# Fitting a minibinder to the bacterial S23 ribosomal protein

How can a small protein cover a surface where greasy methionine and leucine side chains lie among charged and polar groups? Burying the former is generally favorable, while the latter need partners to replace the water they lose. This mostly helical site on the bacterial S23 ribosomal protein poses that problem to a 74-residue minibinder.

Target sequence: METARQGGAKVRGNAASGSKNARLLPPHGGYKNLLSYQKAEVVYDATVRFCEDFFQKRDRTVDQMVQAARSGKQNTVEGSMASGTSREMELKLTNVARASLEELLTDYRDFLRSRGAVEWEKNSKEALYVRRLAAGKIAPPGGRGTTGTEGTKGRVVTYEDFRCFEDRPAEVRANIVISLIKQTNYLLDQQIRKLEEIFLQEGGLRERMTRARLAARDNPSPLTTSRHGGRP

Starting binder: MSEEQEKLNKKIERFNELMKKLLSGKITKEEFKELKKVLKELVAIWNPGGKSEYVKFIEKIFKKYEELQKKKKQ

Each round makes changes to the reference, the best binder so far. All structures and effects on binding come from prediction, not experiment.

## The surface around target Met81 and Tyr37

What does N16R/Y54F do in binder helices 1 and 3?

It ranks far better and becomes the reference. Binder Asn16 hydrogen-bonds to target Ser83 and the Ser80 backbone, whereas Arg16 rests against target Met81 and Ser83. Phe54 keeps the tyrosine's contacts with target Glu78, Met81, Ala82 and Leu93, but not Met89. The binder shifts, and its Glu53 gains a salt bridge to target Lys92. Shedding a hydroxyl may suit the largely nonpolar patch, though neither change is tested alone.

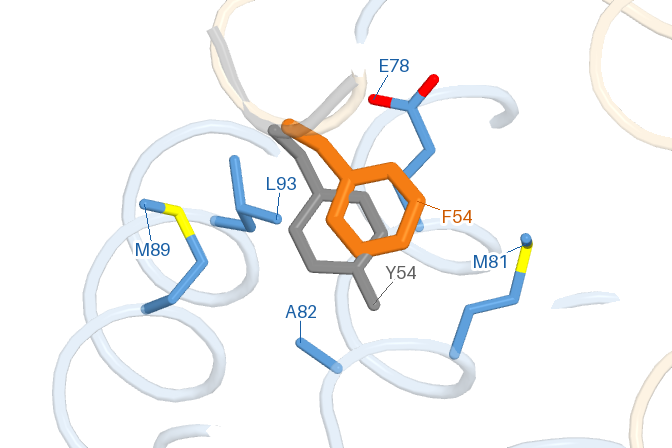
Y54F beside target Glu78, Met81 and Leu93, with the old side chain overlaid in gray, the new in orange and target residues in blue. Only one of the repeated predictions is pictured each time, with dashes for its possible hydrogen bonds; the discussion ignores those that don't recur across predictions.

How does L8K/N9F fare in helix 1?

Predicted affinity rises, and both changes carry forward. Like leucine, binder Lys8 lies against target Tyr37, but it adds a hydrogen bond there and a salt bridge to Glu41. Phe9 extends the asparagine's contact with target Leu34 to Tyr37 and Gln38. Charge pairing, broader coverage or both may outweigh binder Trp46 losing target Glu78 as the pose shifts.

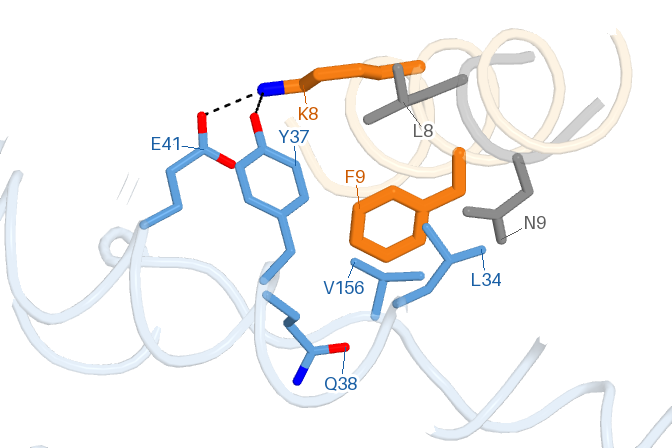
L8K/N9F with target Leu34, Tyr37, Gln38 and Glu41.

## Helix 1 and its neighbors

What happens with Q5R/K8F/R16N, all in helix 1?

The design ranks far worse and cannot be placed reliably. In the reference, binder Gln5 and Lys8 both engage target Glu41, and Arg16 now hydrogen-bonds to the target's Ser80 backbone. Phenylalanine cannot supply lysine's salt bridge, which is one possible cost.

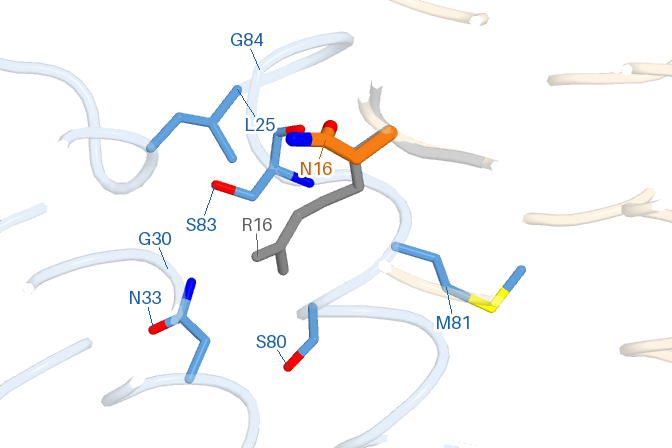
R16N laid onto the earlier pose, near target Ser80, Met81 and Ser83.

And R16P/L23D, farther along that helix?

Predicted affinity falls sharply. In a shifted pose, binder Pro16 only grazes target Ser80, Met81 and Ser83, without arginine's hydrogen bond, and Asp23 loses the leucine's contact with target Thr85. Proline tends to disrupt helices and aspartate is a poor packing substitute, so either could contribute.

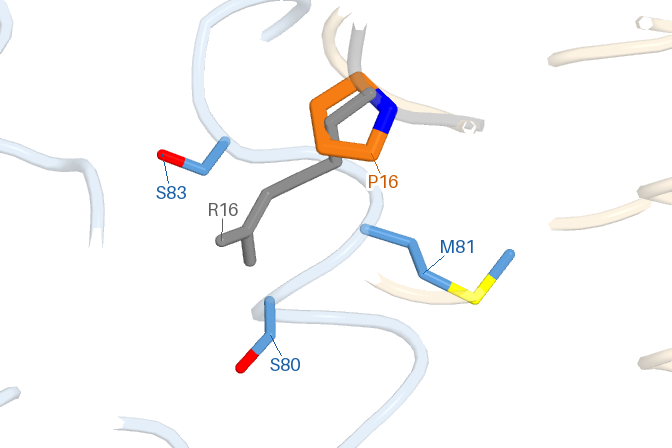
R16P with target Ser80, Met81 and Ser83, the old binder overlaid on the new pose.

Where does R16A/S52E rank?

Far worse, with no dependable binding arrangement. Alanine lacks the reach of binder Arg16 toward target Ser80 and Met81. Ser52, in the loop before binder helix 3, hydrogen-bonds to target Glu78 in the reference, and a glutamate there might repel that partner.

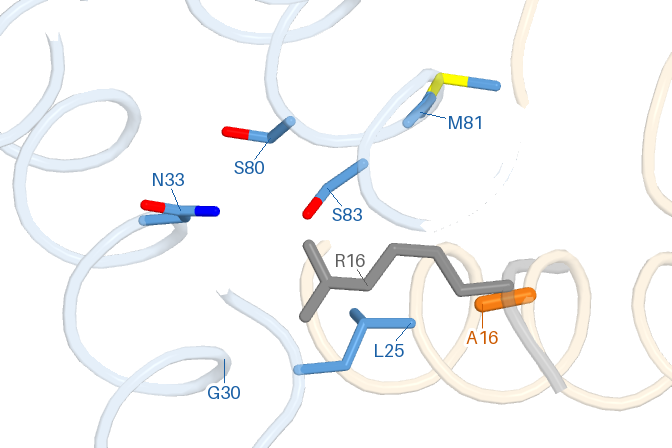
R16A laid onto the earlier pose, near target Asn33, Ser80 and Met81.

What comes of F9Y/I12M/E53D?

Though chemically modest, these changes are predicted to impair binding greatly, and the pose is uncertain. In the reference, binder Phe9 and Ile12 share target Leu34, while Glu53 in helix 3 pairs with target Lys92. An extra hydroxyl, a more flexible chain or a shorter acid could each disturb that fit.

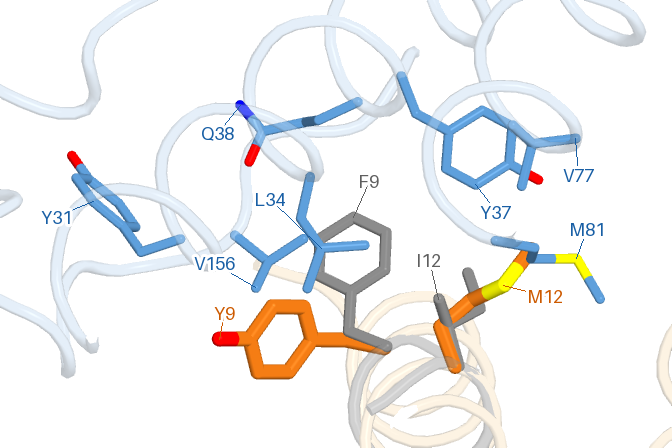
F9Y/I12M laid onto the earlier pose, near target Leu34, Tyr37 and Val77.

How does R16T/W46Q, spanning helices 1 and 2, compare?

It ranks worse. Binder Thr16 still touches target Met81 but loses the hydrogen bond to Ser80. Gln46 keeps the tryptophan's contact with target Val77 but not Met81. The pose shifts and the salt bridge to target Lys92 disappears, so the cost may be spread across the interface.

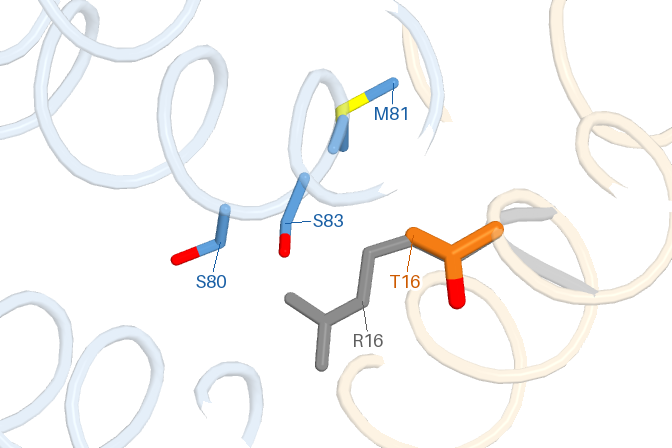
R16T with target Ser80, Met81 and Ser83, the old binder overlaid on the new pose.

What is the effect of F15D/L23Y in helix 1?

Predicted affinity falls steeply, and no clear pose emerges. In the reference, binder Phe15 lies on target Met81 and Leu23 on target Thr85. Putting a charge against methionine is plausibly costly, although the bulkier tyrosine may also interfere.

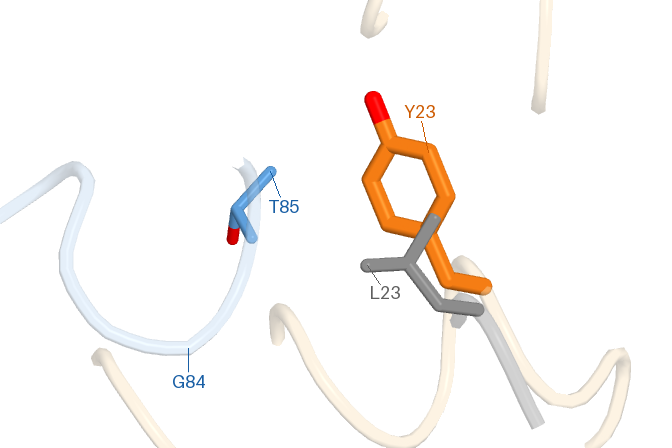
L23Y laid onto the earlier pose, beside target Gly84 and Thr85.

## The faces of helices 2 and 3

What does F54M/F57K do to helix 3's fit?

The variant ranks far worse. Binder Met54 stays in the phenylalanine's patch, trading target Ala82 for Met89. Lys57 merely brushes target Met89, where Phe57 covers both Ser86 and Met89. Flat, rigid rings may fill this surface better than flexible chains.

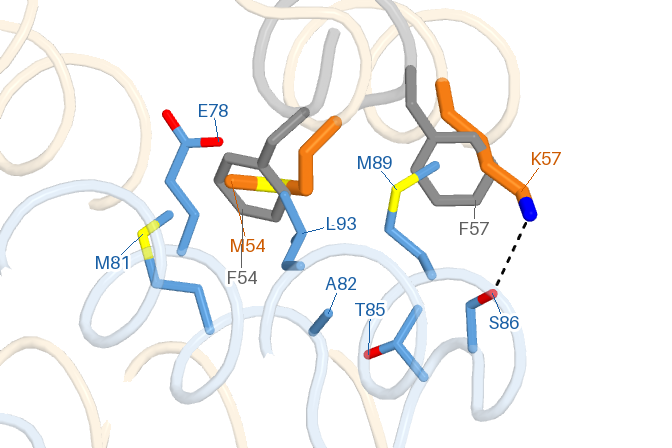
F54M/F57K with target Met81, Ala82, Ser86 and Met89.

How does the binder respond to Q5R/W46M?

The pair is predicted to impair binding severely, leaving no trustworthy pose. At stake are binder Gln5's hydrogen bond to target Glu41 and Trp46's packing against target Val77 and Met81. Both designs containing Q5R rank far worse, which casts suspicion on it without isolating it.

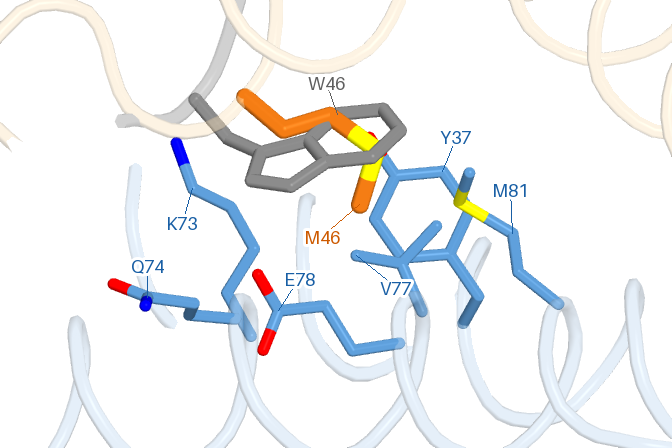
W46M laid onto the earlier pose, near target Gln74, Val77 and Met81.

What about N47V/F57L?

It ranks far worse. In the binder's loop, Val47 touches target Gln74 as asparagine does, but Leu57 loses target Ser86 and scarcely reaches Met89. The shifted pose gains contacts elsewhere, apparently without compensating. The ring at position 57 again looks useful, though valine could also strain the loop.

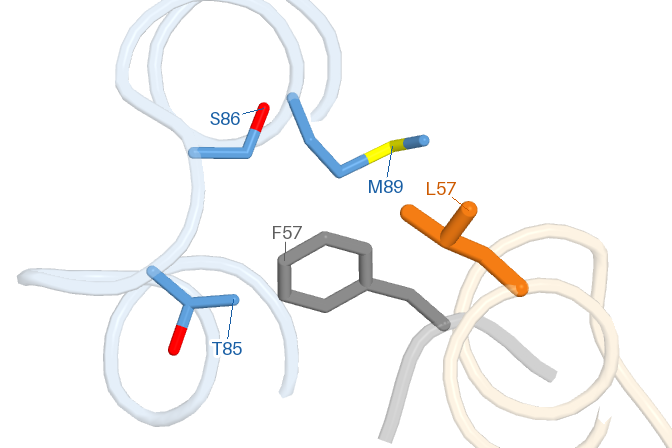
F57L with target Thr85, Ser86 and Met89.

Where does K10E/L39F/W46L leave the design?

It ranks better and becomes the reference. In helix 2, binder Phe39 settles against target Met81, which leucine hardly reaches. Leu46 gives up the tryptophan's contact with target Met81, keeps Val77 and makes a backbone hydrogen bond to Gln74. Binder position 10 has no stable target contact before or after. The new ring may take over covering the methionine, but the gain belongs to the changes together.

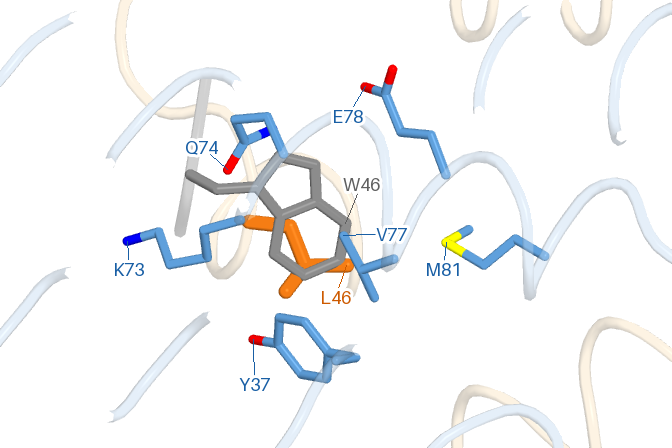
W46L with target Gln74, Val77 and Met81.

## From target Leu34 across to Glu78

How does E6Q/F9R/M19L play out in helix 1?

Predicted affinity falls a long way, and the binder adopts a different pose. Its Arg9 lies near target Arg70, a like charge, instead of on phenylalanine's patch around target Leu34. Leu19 meets target Tyr37 rather than Thr85, and Gln6 loses a faint contact with target Val156. Removing the aromatic anchor may drive the rearrangement.

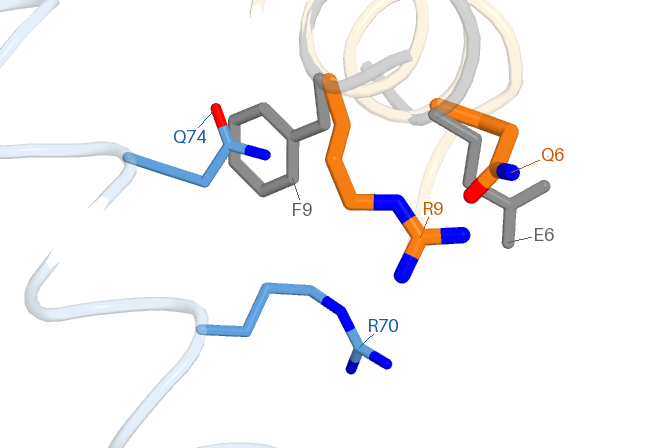
E6Q/F9R with target Arg70 and Gln74, the old binder overlaid on the new pose.

What follows from R16Y/N47H?

The design ranks far worse. Binder Arg16 contacts only target Met81 in this reference, and Tyr16 adds packing and a hydrogen bond at the target's Ser80 backbone region. His47 turns asparagine's glancing contacts into packing on target Gln74 and Glu78, hydrogen-bonding to the latter. These richer contacts do not explain the result.

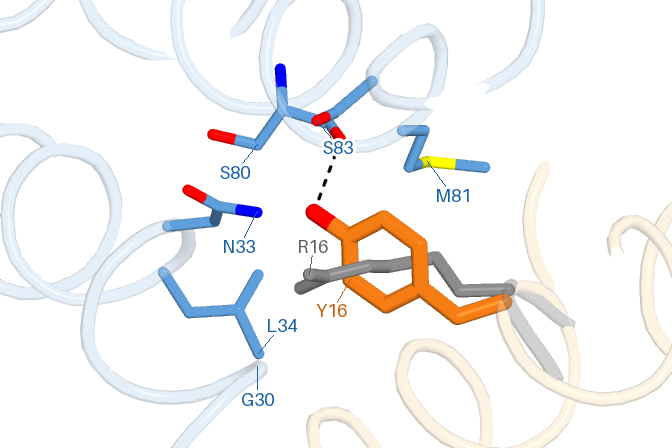
R16Y with target Ser80, Met81 and Ser83, the old binder overlaid on the new pose.

And F15A/F39I/S52R?

These changes are predicted to impair binding heavily, and the binder's placement is unresolved. They remove binder rings from around target Met81 and replace the serine that bonds to target Glu78. Arginine could in principle pair with that glutamate, but its bulk or the lost packing may dominate.

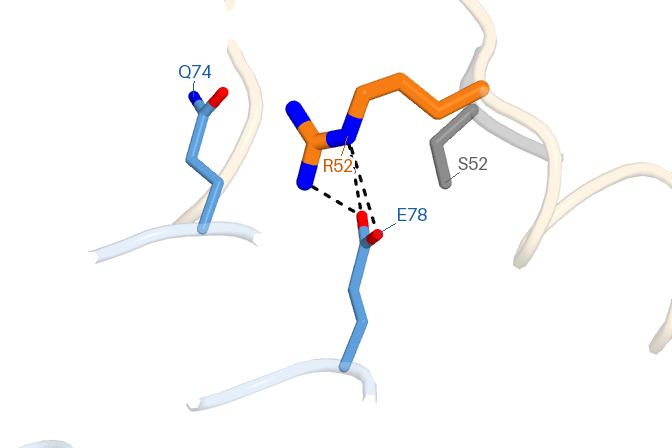
S52R with target Gln74 and Glu78.

How does E13L/F54Y compare with the reference?

It ranks far worse. In helix 1, binder Leu13 rests on target Leu34, which glutamate only skims, while Tyr54 adds target Met89 to phenylalanine's contacts. The pose shifts, separating binder Phe57 from target Ser86 and breaking the salt bridge to target Lys92. Both contacts first appear alongside Y54F, suggesting that the hydroxyl alters how helix 3 sits, though neither round isolates it.

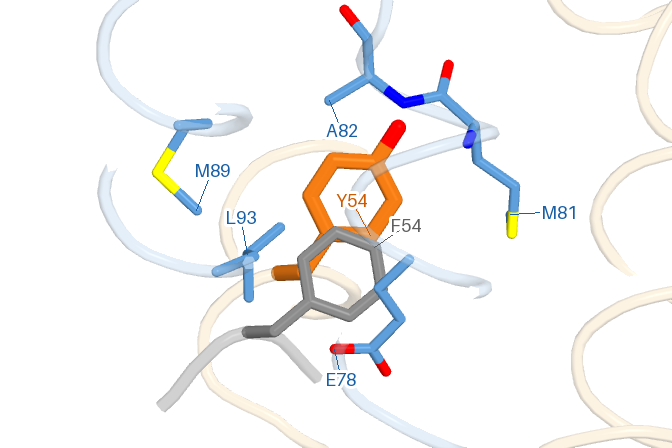
F54Y with target Glu78, Met81, Ala82, Met89 and Leu93.

## The whole interface

The best design carries L8K/N9F/K10E/R16/L39F/W46L/Y54F, where R16 comes from N16R. It ranks far better than the start, and its interface is confidently predicted.

Final binder: MSEEQEKKFEKIERFRELMKKLLSGKITKEEFKELKKVFKELVAILNPGGKSEFVKFIEKIFKKYEELQKKKKQ

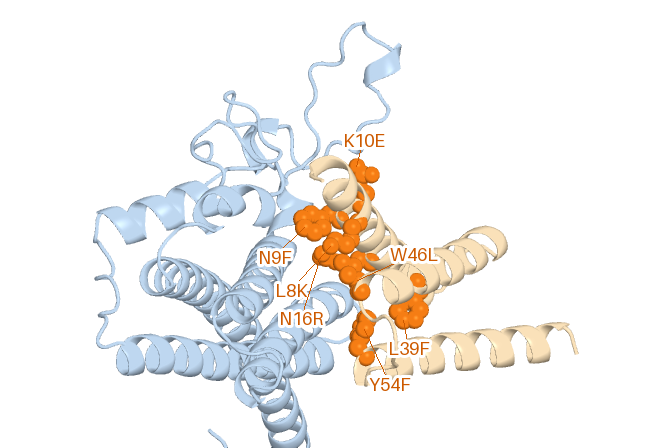
The final complex, with the target pale blue, the binder pale orange and side chains that differ from the start as orange spheres.

What does this target want from a binder?

The predictions favor a nonpolar enclosure for target Met81, built from binder Ile12, Phe15, Phe39, Leu42 and Phe54, with the long Arg16 alongside. They also favor phenylalanine at binder position 9, over target Leu34 and Tyr37, and at 57, over target Ser86 and Met89. At binder position 46, leucine suffices against target Val77, at least in a binder with Phe39.

Around that packing, the favored polar partners are binder Gln5 and Lys8 for target Glu41, the small Ser52 for target Glu78, and Glu53 for target Lys92.

The predictions disfavor designs that replace the interface phenylalanines with charged, smaller or hydroxyl-bearing residues, put proline in helix 1, or place a large charged residue at position 52. Because the changes always come in groups, each preference for a single position remains an inference.